Minibinder variants against a Bacterial toxin 24 domain-containing protein

The target is a Bacterial toxin 24 domain-containing protein from unclassified Methylococcaceae.

Target sequence: MYGIAYKQQALQLKKLNNNKNTVKVRTSNKEINFDLDGATHKGVETPHIQYSYPNTNKTTGRTFFNKDRKAIPDSMNQQDIRTVRNILKRRNNQ

Starting binder sequence: MSEEDFREGSRAVVSIAREKGASEEFIERLRRKLESLRGVPSAAQALLSTLVDIAEGGPSSFSS

Predicted complex (target, then binder):
Amino acid sequence: MYGIAYKQQALQLKKLNNNKNTVKVRTSNKEINFDLDGATHKGVETPHIQYSYPNTNKTTGRTFFNKDRKAIPDSMNQQDIRTVRNILKRRNNQ
Amino acid sequence: MSEEDFREGSRAVVSIAREKGASEEFIERLRRKLESLRGVPSAAQALLSTLVDIAEGGPSSFSS
């Protein structure tokens, strides 16, 4: 099982992410949270993926992205690690 | 991943690419890539990777 090896890679990516635990990718209809480190959620240790979805406040018209707290996070695999590495590489070379 | 989930995910990826100004040539290439993922065991991860590339990519990502 790759759990320990993925964790070490995720911690290296956290350093590239200014020591922040989460890399966030927002689209118009969801926010993808790649949690490289941090709390275990629903029994799933980091690195894992969580999703947030938009909710619009009818009174103010403002849209907020809230986590689906009932969802079980997806453990990150090697492809997910590569995806995050490419995100950070792109962002850091801007 | 179900066929319905795949269709929904693929449509979302294309929709976001259009929102970001992708050309029709790029959209056609994107649709071909997405179709190649249909039925593949890791389709969900590949859709996610494709979505992230679209969401994070600048104009150069759409032109070549």

Nothing here has been measured; all structures and effects on binding are computed predictions.

The first design puts lysine in place of Gln45, in the binder's third helix, where glutamine only grazes the target's Asn77, Gln79 and Asp80. If this change is made, binding is predicted to be far better. Lys45 forms salt bridges with target Asp74 and Asp80, hydrogen-bonds to the Ser75 backbone and rests against Asn77, so its positive charge probably suits this acidic patch. This design becomes the template, the best so far and the base for further changes.

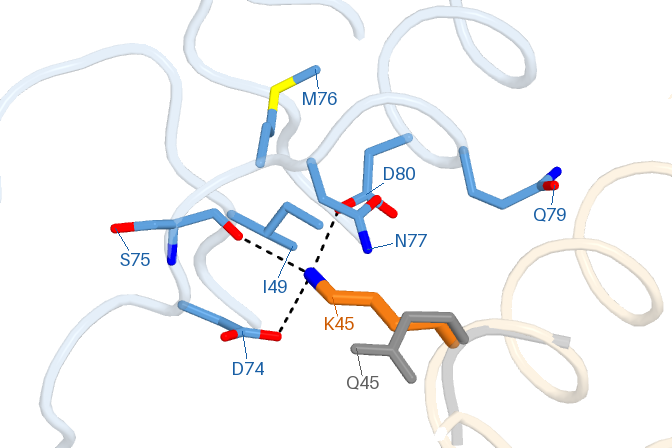
Lysine in place of Gln45 near target Asp74, Ser75, Asn77 and Asp80, with the old side chain gray, the new one orange and target residues blue. The close-ups each come from a single predicted structure, whose polar contacts are dashed; a bond that most other predictions lack is treated as absent in the text.

Next come serine in place of Glu19 and valine in place of Glu56. Glu19, in the first helix, hydrogen-bonds to target Ser28; Glu56, in the third, lies against target Ile87 and Arg90 and forms a salt bridge with Arg91. In the prediction, this mutant looks like a large step backward. No reliable binding arrangement emerges. Valine cannot keep the salt bridge and serine may not reach Ser28, but their effects cannot be separated.

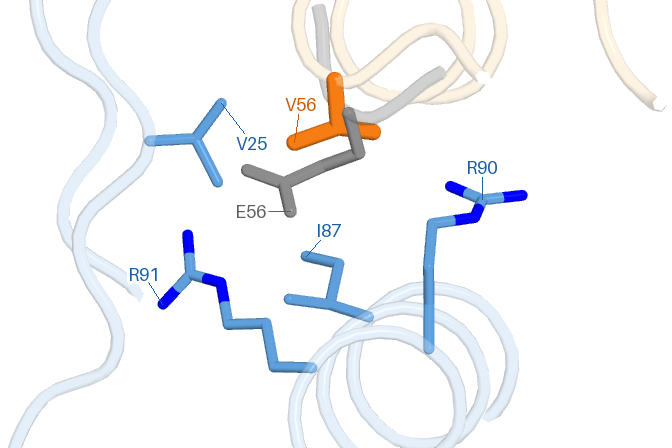
Valine in place of Glu56, overlaid on the template near target Ile87, Arg90 and Arg91.

Glutamine in place of Glu56 alone keeps the shape of the side chain facing target Arg91 but removes its charge. The expected effect is much weaker binding. The binder has no dependable placement, which suggests that the negative charge matters beside the target's two arginines.

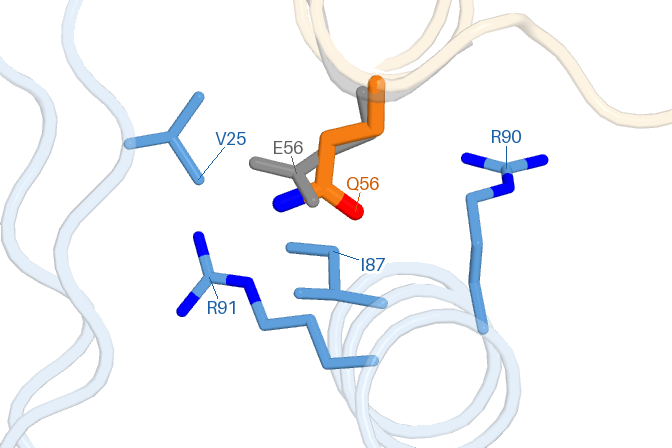
Glutamine in place of Glu56, overlaid on the template near target Ile87, Arg90 and Arg91.

Another design has isoleucine in place of Gly9, a first-helix residue with no steady target contact, and glutamate in place of Gly57, a loop residue that brushes target Arg90. With these changes, predicted affinity falls sharply. The complex is too uncertain for contacts to explain why, though either glycine may be needed for tight packing or a turn within the binder.

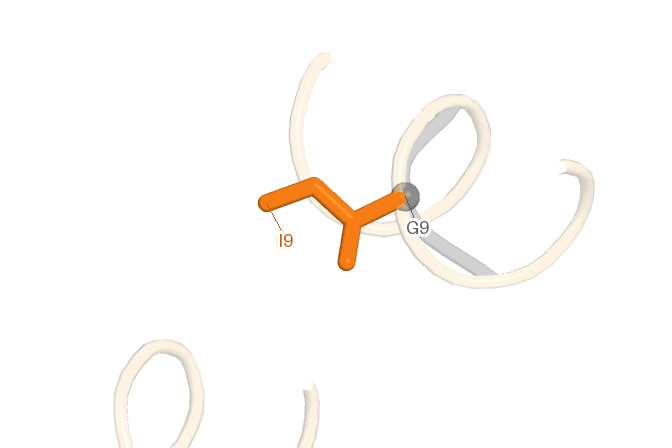
Isoleucine in place of Gly9, overlaid on the template, with no target residue close enough to draw.

Glutamate in place of Pro41, a loop residue without a steady partner, comes with glutamine in place of Lys45, the partner of target Asp74 and Asp80. With both in place, modelled binding is far weaker than for the template. No clear binding mode appears. Losing the lysine's salt bridges is a plausible cause, and replacing the proline may contribute.

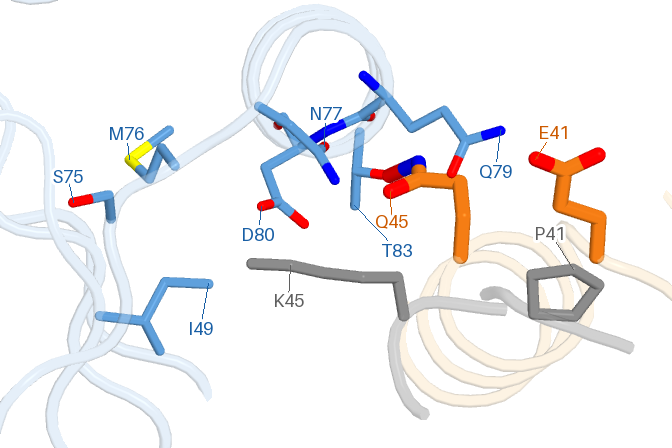
Glutamine in place of Lys45 and glutamate in place of Pro41, with target Asn77, Gln79 and Asp80.

Asparagine in place of Ser42, in a loop, and aspartate in place of Ser61, in the fourth helix, alter two residues with no steady target contact. Predicted binding improves over the template. Asn42 just reaches target Asn77 and Asp61 finds no lasting partner, so the contacts do little to explain the gain. Both changes join Lys45 in the template.

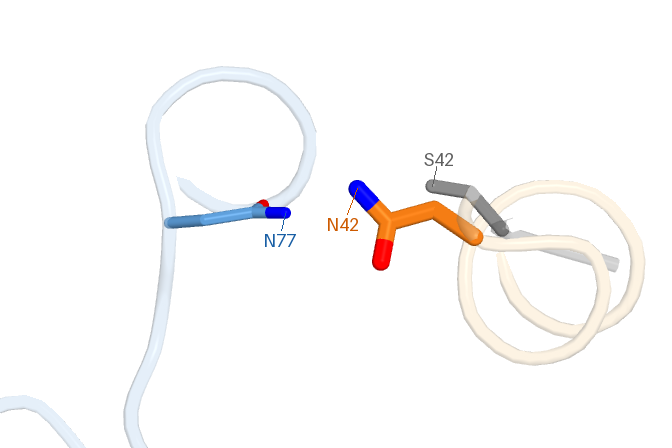
Asparagine in place of Ser42, beside target Asn77.

Glutamine in place of Glu19 and arginine in place of Glu56 change the partners of target Ser28 and Arg91, respectively. If both changes are made, binding is expected to be far poorer. The binder cannot be placed with confidence. Arg56 would bring positive charge up to the target's arginines, so repulsion is plausible, although the part played by Gln19 is unknown.

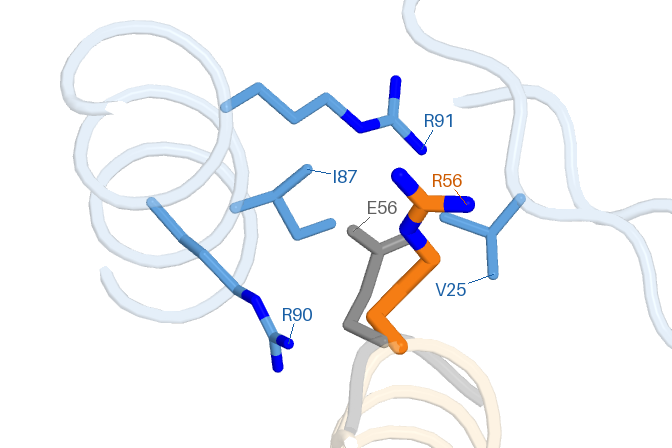
Arginine in place of Glu56, overlaid on the template near target Ile87, Arg90 and Arg91.

Glutamine in place of Lys45, now on its own, restores the starting residue where lysine bridges to target Asp74 and Asp80. As modelled, this looks like a major setback. Gln45 only leans on target Gln79, and a new salt bridge from binder Asp53 to target Arg90 does not compensate. The polar bonds to the acidic patch appear to matter.

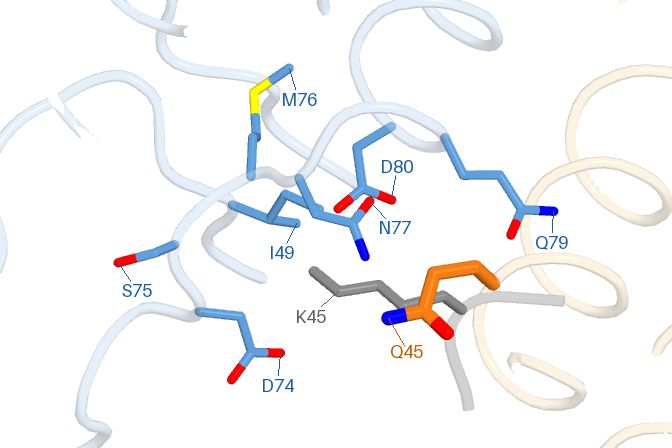
Glutamine in place of Lys45, near target Asp74, Gln79 and Asp80.

Leucine in place of Ile16 reshapes a first-helix side chain that sits against target Thr27. The predicted effect is binding that is neither clearly stronger nor weaker. Leu16 keeps that contact, while binder Val52 gains one with target Val25 and binder Glu19 loses its hydrogen bond to Ser28. Either hydrophobic residue seems to serve, and the template keeps isoleucine.

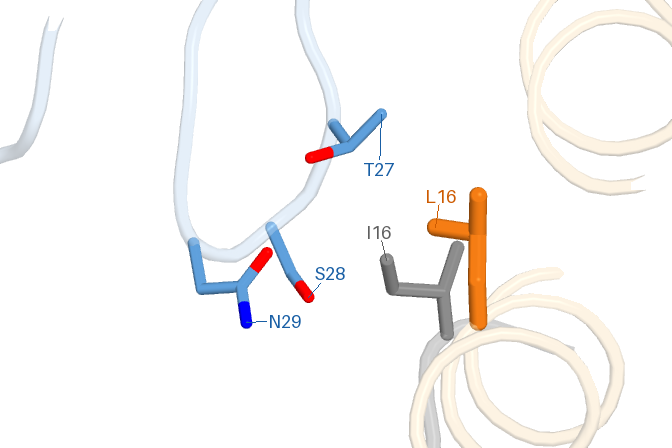
Leucine in place of Ile16, near target Thr27, Ser28 and Asn29.

Glutamine in place of Lys45, at the target's acidic patch, is next paired with glutamate in place of Gly57, at the edge of target Arg90. With this pair, computed affinity drops steeply. There is no trustworthy structure to inspect. Gln45 is already costly alone, so the result says little about Glu57.

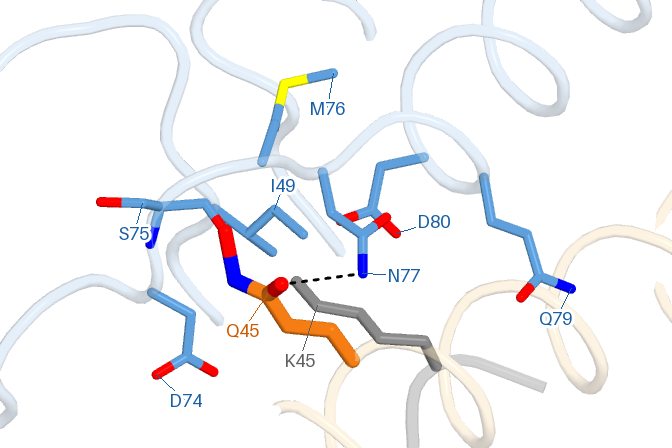
Glutamine in place of Lys45, with target Asp74, Asn77 and Asp80.

The following design has aspartate in place of Ala12, a first-helix residue lightly touching target Asn29, and asparagine in place of Lys45, which pairs with target Asp74 and Asp80. With these in place, predicted binding is stronger than for the template. Asp12 hydrogen-bonds to target Asn29 and forms a salt bridge with Lys30. Asn45 gives up the lysine's salt bridges but hydrogen-bonds to target Asp80 and lies against Gln79. The new charge pair may outweigh those lost, though this design alone cannot assign credit. Both changes enter the template.

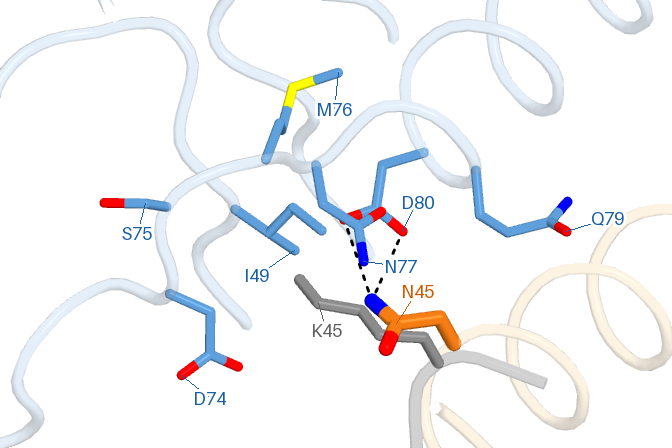
Asparagine in place of Lys45, near target Asp74, Gln79 and Asp80.

Glutamine goes in place of both Leu51 and Val52 in the third helix. Leu51 contacts target Thr27, and Val52 nestles against target Phe34, Thr83 and Ile87. Predicted binding deteriorates severely. No convincing complex forms in the model, probably because polar amides suit this largely nonpolar surface poorly.

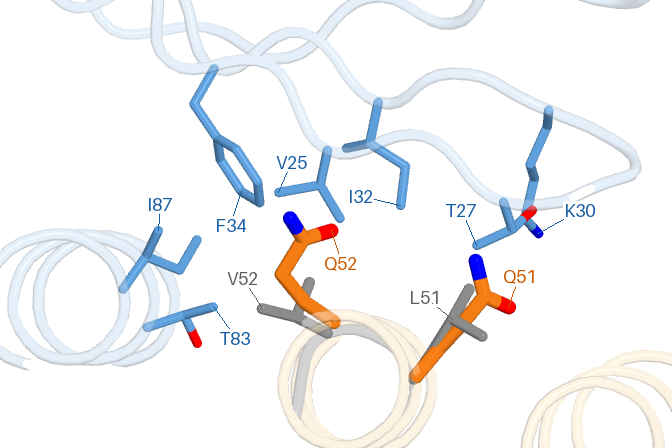
Glutamines in place of Leu51 and Val52, overlaid on the template near target Thr27, Phe34, Thr83 and Ile87.

Lysine in place of Leu48, which rests on target Ile32 and Phe34 from the third helix, accompanies glutamine in place of Glu56, the partner of target Arg91. If these changes are made, binding is predicted to be much poorer. The binder's position is unresolved. Burying a charge against hydrophobic strand residues is probably unfavorable, but Gln56 could account for the loss by itself.

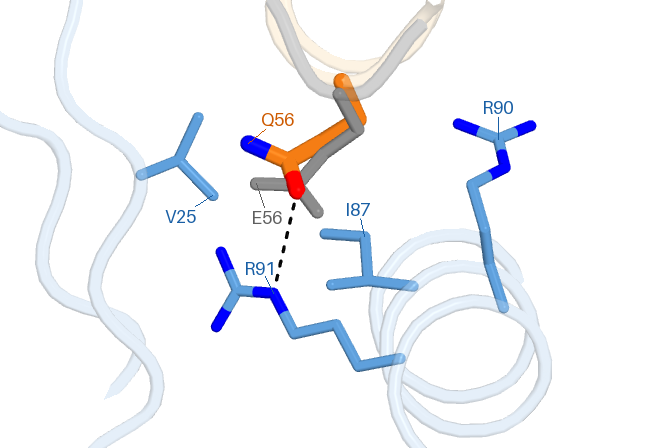
Glutamine in place of Glu56, near target Ile87, Arg90 and Arg91.

Glycine in place of Asp12 and aspartate in place of Glu19 alter the residues bonded to target Asn29 and Lys30 and to Ser28, respectively. In the model, this mutant looks far worse than the template. Gly12 makes no steady contact, while Asp19 still reaches Ser28. The lost bonds and glycine's tendency to loosen helices are likely costs, and the shorter residue at 19 may add to them.

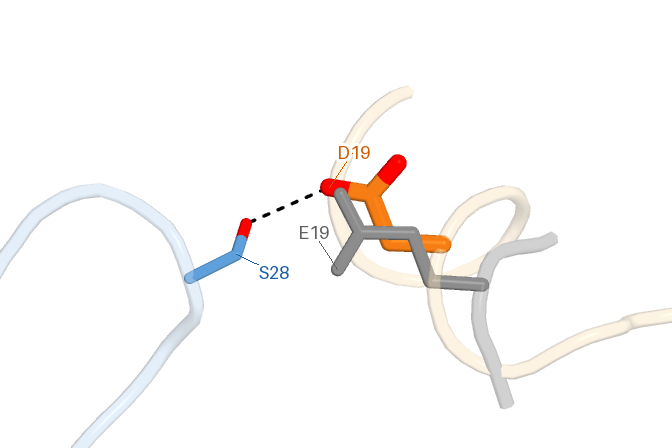
Aspartate in place of Glu19, beside target Ser28.

Aspartate in place of Glu19, opposite target Ser28, is then combined with methionine in place of Asn42, which skims target Asn77. The expected effect is weaker binding. Asp19 keeps the hydrogen bond, Met42 stays marginal, and binder Ile16 and Leu51 gain contacts with target Asn29 and Ile32, respectively. These contacts do not explain the decline.

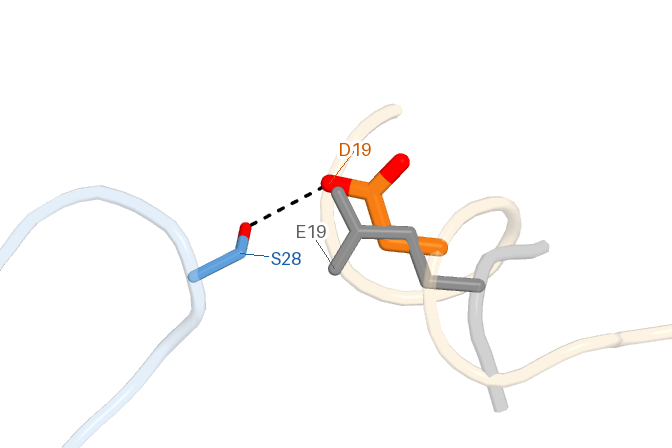
Aspartate in place of Glu19, with target Ser28.

Phenylalanine in place of Asp53 changes a third-helix residue in slight contact with target Arg90. With it, predicted affinity falls a long way. Phe53 has no steady target partner, although binder Leu51 gains a contact with target Ile32. Aspartate may supply useful attraction to the nearby arginines even without close contact.

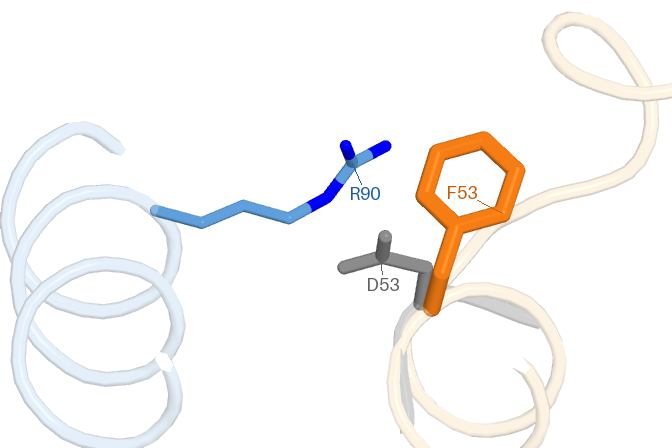
Phenylalanine in place of Asp53, near target Arg90.

Alanine in place of Asp12 returns the partner of target Asn29 and Lys30 to its starting identity. With alanine there, modelled binding is far weaker than for the template. No reliable placement remains. This isolates Asp12 and suggests that it, rather than Asn45, supplies the gain when the two arrive together.

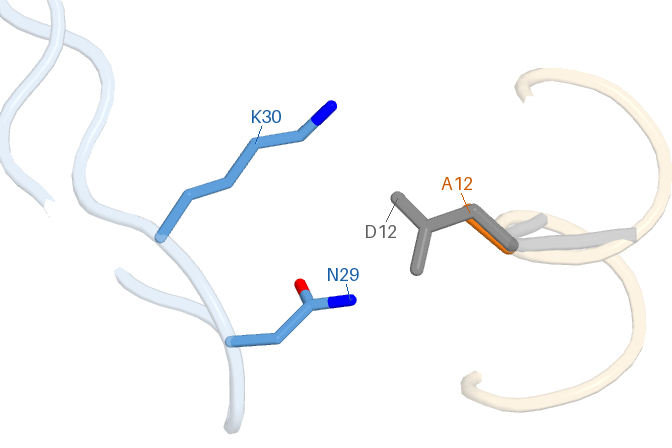
Alanine in place of Asp12, overlaid on the template near target Asn29 and Lys30.

Leucine in place of Asp12 and threonine in place of Glu19 replace both acidic residues that bond to the target stretch from Ser28 to Lys30. Computed binding deteriorates greatly. The bound arrangement is uncertain, but leucine cannot make the polar bonds of Asp12, and threonine may be too short for Ser28.

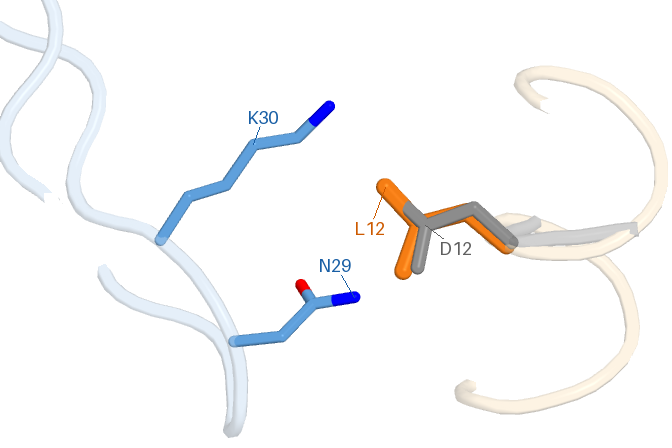
Leucine in place of Asp12, overlaid on the template near target Asn29 and Lys30.

Phenylalanine in place of Leu48 enlarges the residue on target Ile32 and Phe34, while aspartate in place of Glu56 shortens the one at target Ile87, Arg90 and Arg91. If both changes are made, binding is expected to be far poorer. Phe48 adds contacts with target Ile49 and Tyr51, and Asp56 bridges to both arginines. Binder Ser49 also meets target Gln79, and binder Asp53 pairs with Arg90. However, binder Asp12 loses its bonds to Asn29 and Lys30, and Asn45 leaves Gln79. The changes may shift the binder enough to sacrifice contacts worth more than those gained.

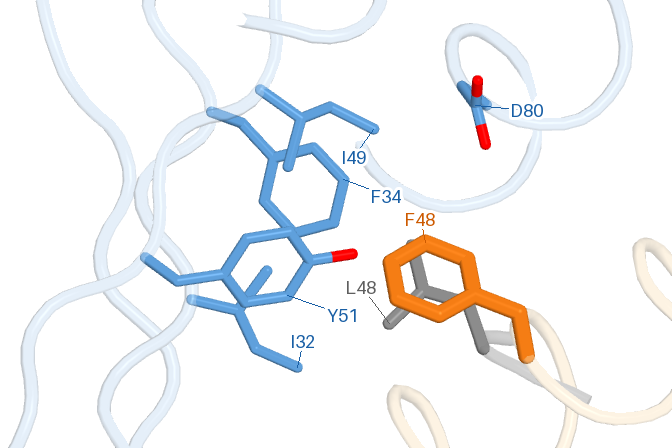
Phenylalanine in place of Leu48, near target Ile32, Phe34, Ile49 and Tyr51.

The best design overall is the template carrying Asp12, Asn42, Asn45 and Asp61. It is predicted to bind far better than the start, with a confidently modelled interface.

Its sequence: MSEEDFREGSRDVVSIAREKGASEEFIERLRRKLESLRGVPNAANALLSTLVDIAEGGPSDFSS

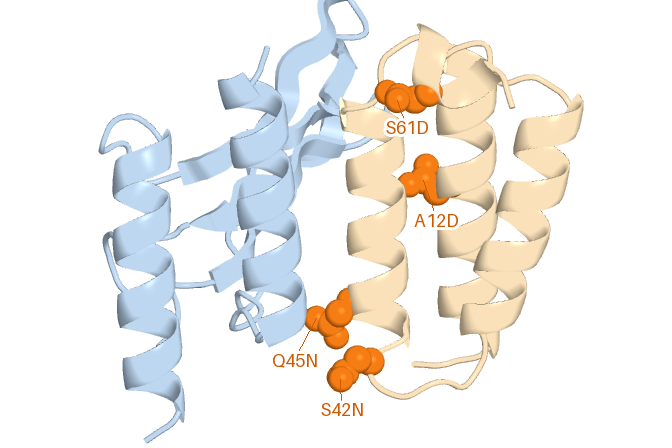
The whole final complex, with the target pale blue, the binder pale orange and side chains that differ from the start as orange spheres.

The predictions favor a hydrophobic center flanked by specific polar contacts. Binder Leu48, Leu51 and Val52 cover target Thr27, Ile32, Phe34, Thr83 and Ile87, with isoleucine or leucine at binder position 16 also on Thr27. Around them, the binder does best with Asp12 for target Asn29 and Lys30, Glu19 for Ser28, and Glu56 and Asp53 toward Arg90 and Arg91. Single changes support Asp12, Asp53 and Glu56, whereas Glu19 is only ever changed alongside another residue. Binder position 45 favors a side chain that bonds to target Asp80, as lysine and asparagine do; Lys45 together with Asp12 remains untested.

The predictions argue against glutamine at 45 and against removing the negative charge at 12, 53 or 56. Less directly, paired changes warn against polar or charged residues in the hydrophobic center and against replacing Gly9 or Gly57. Extra contacts are not favored when they come at the expense of the bonds made by Asp12.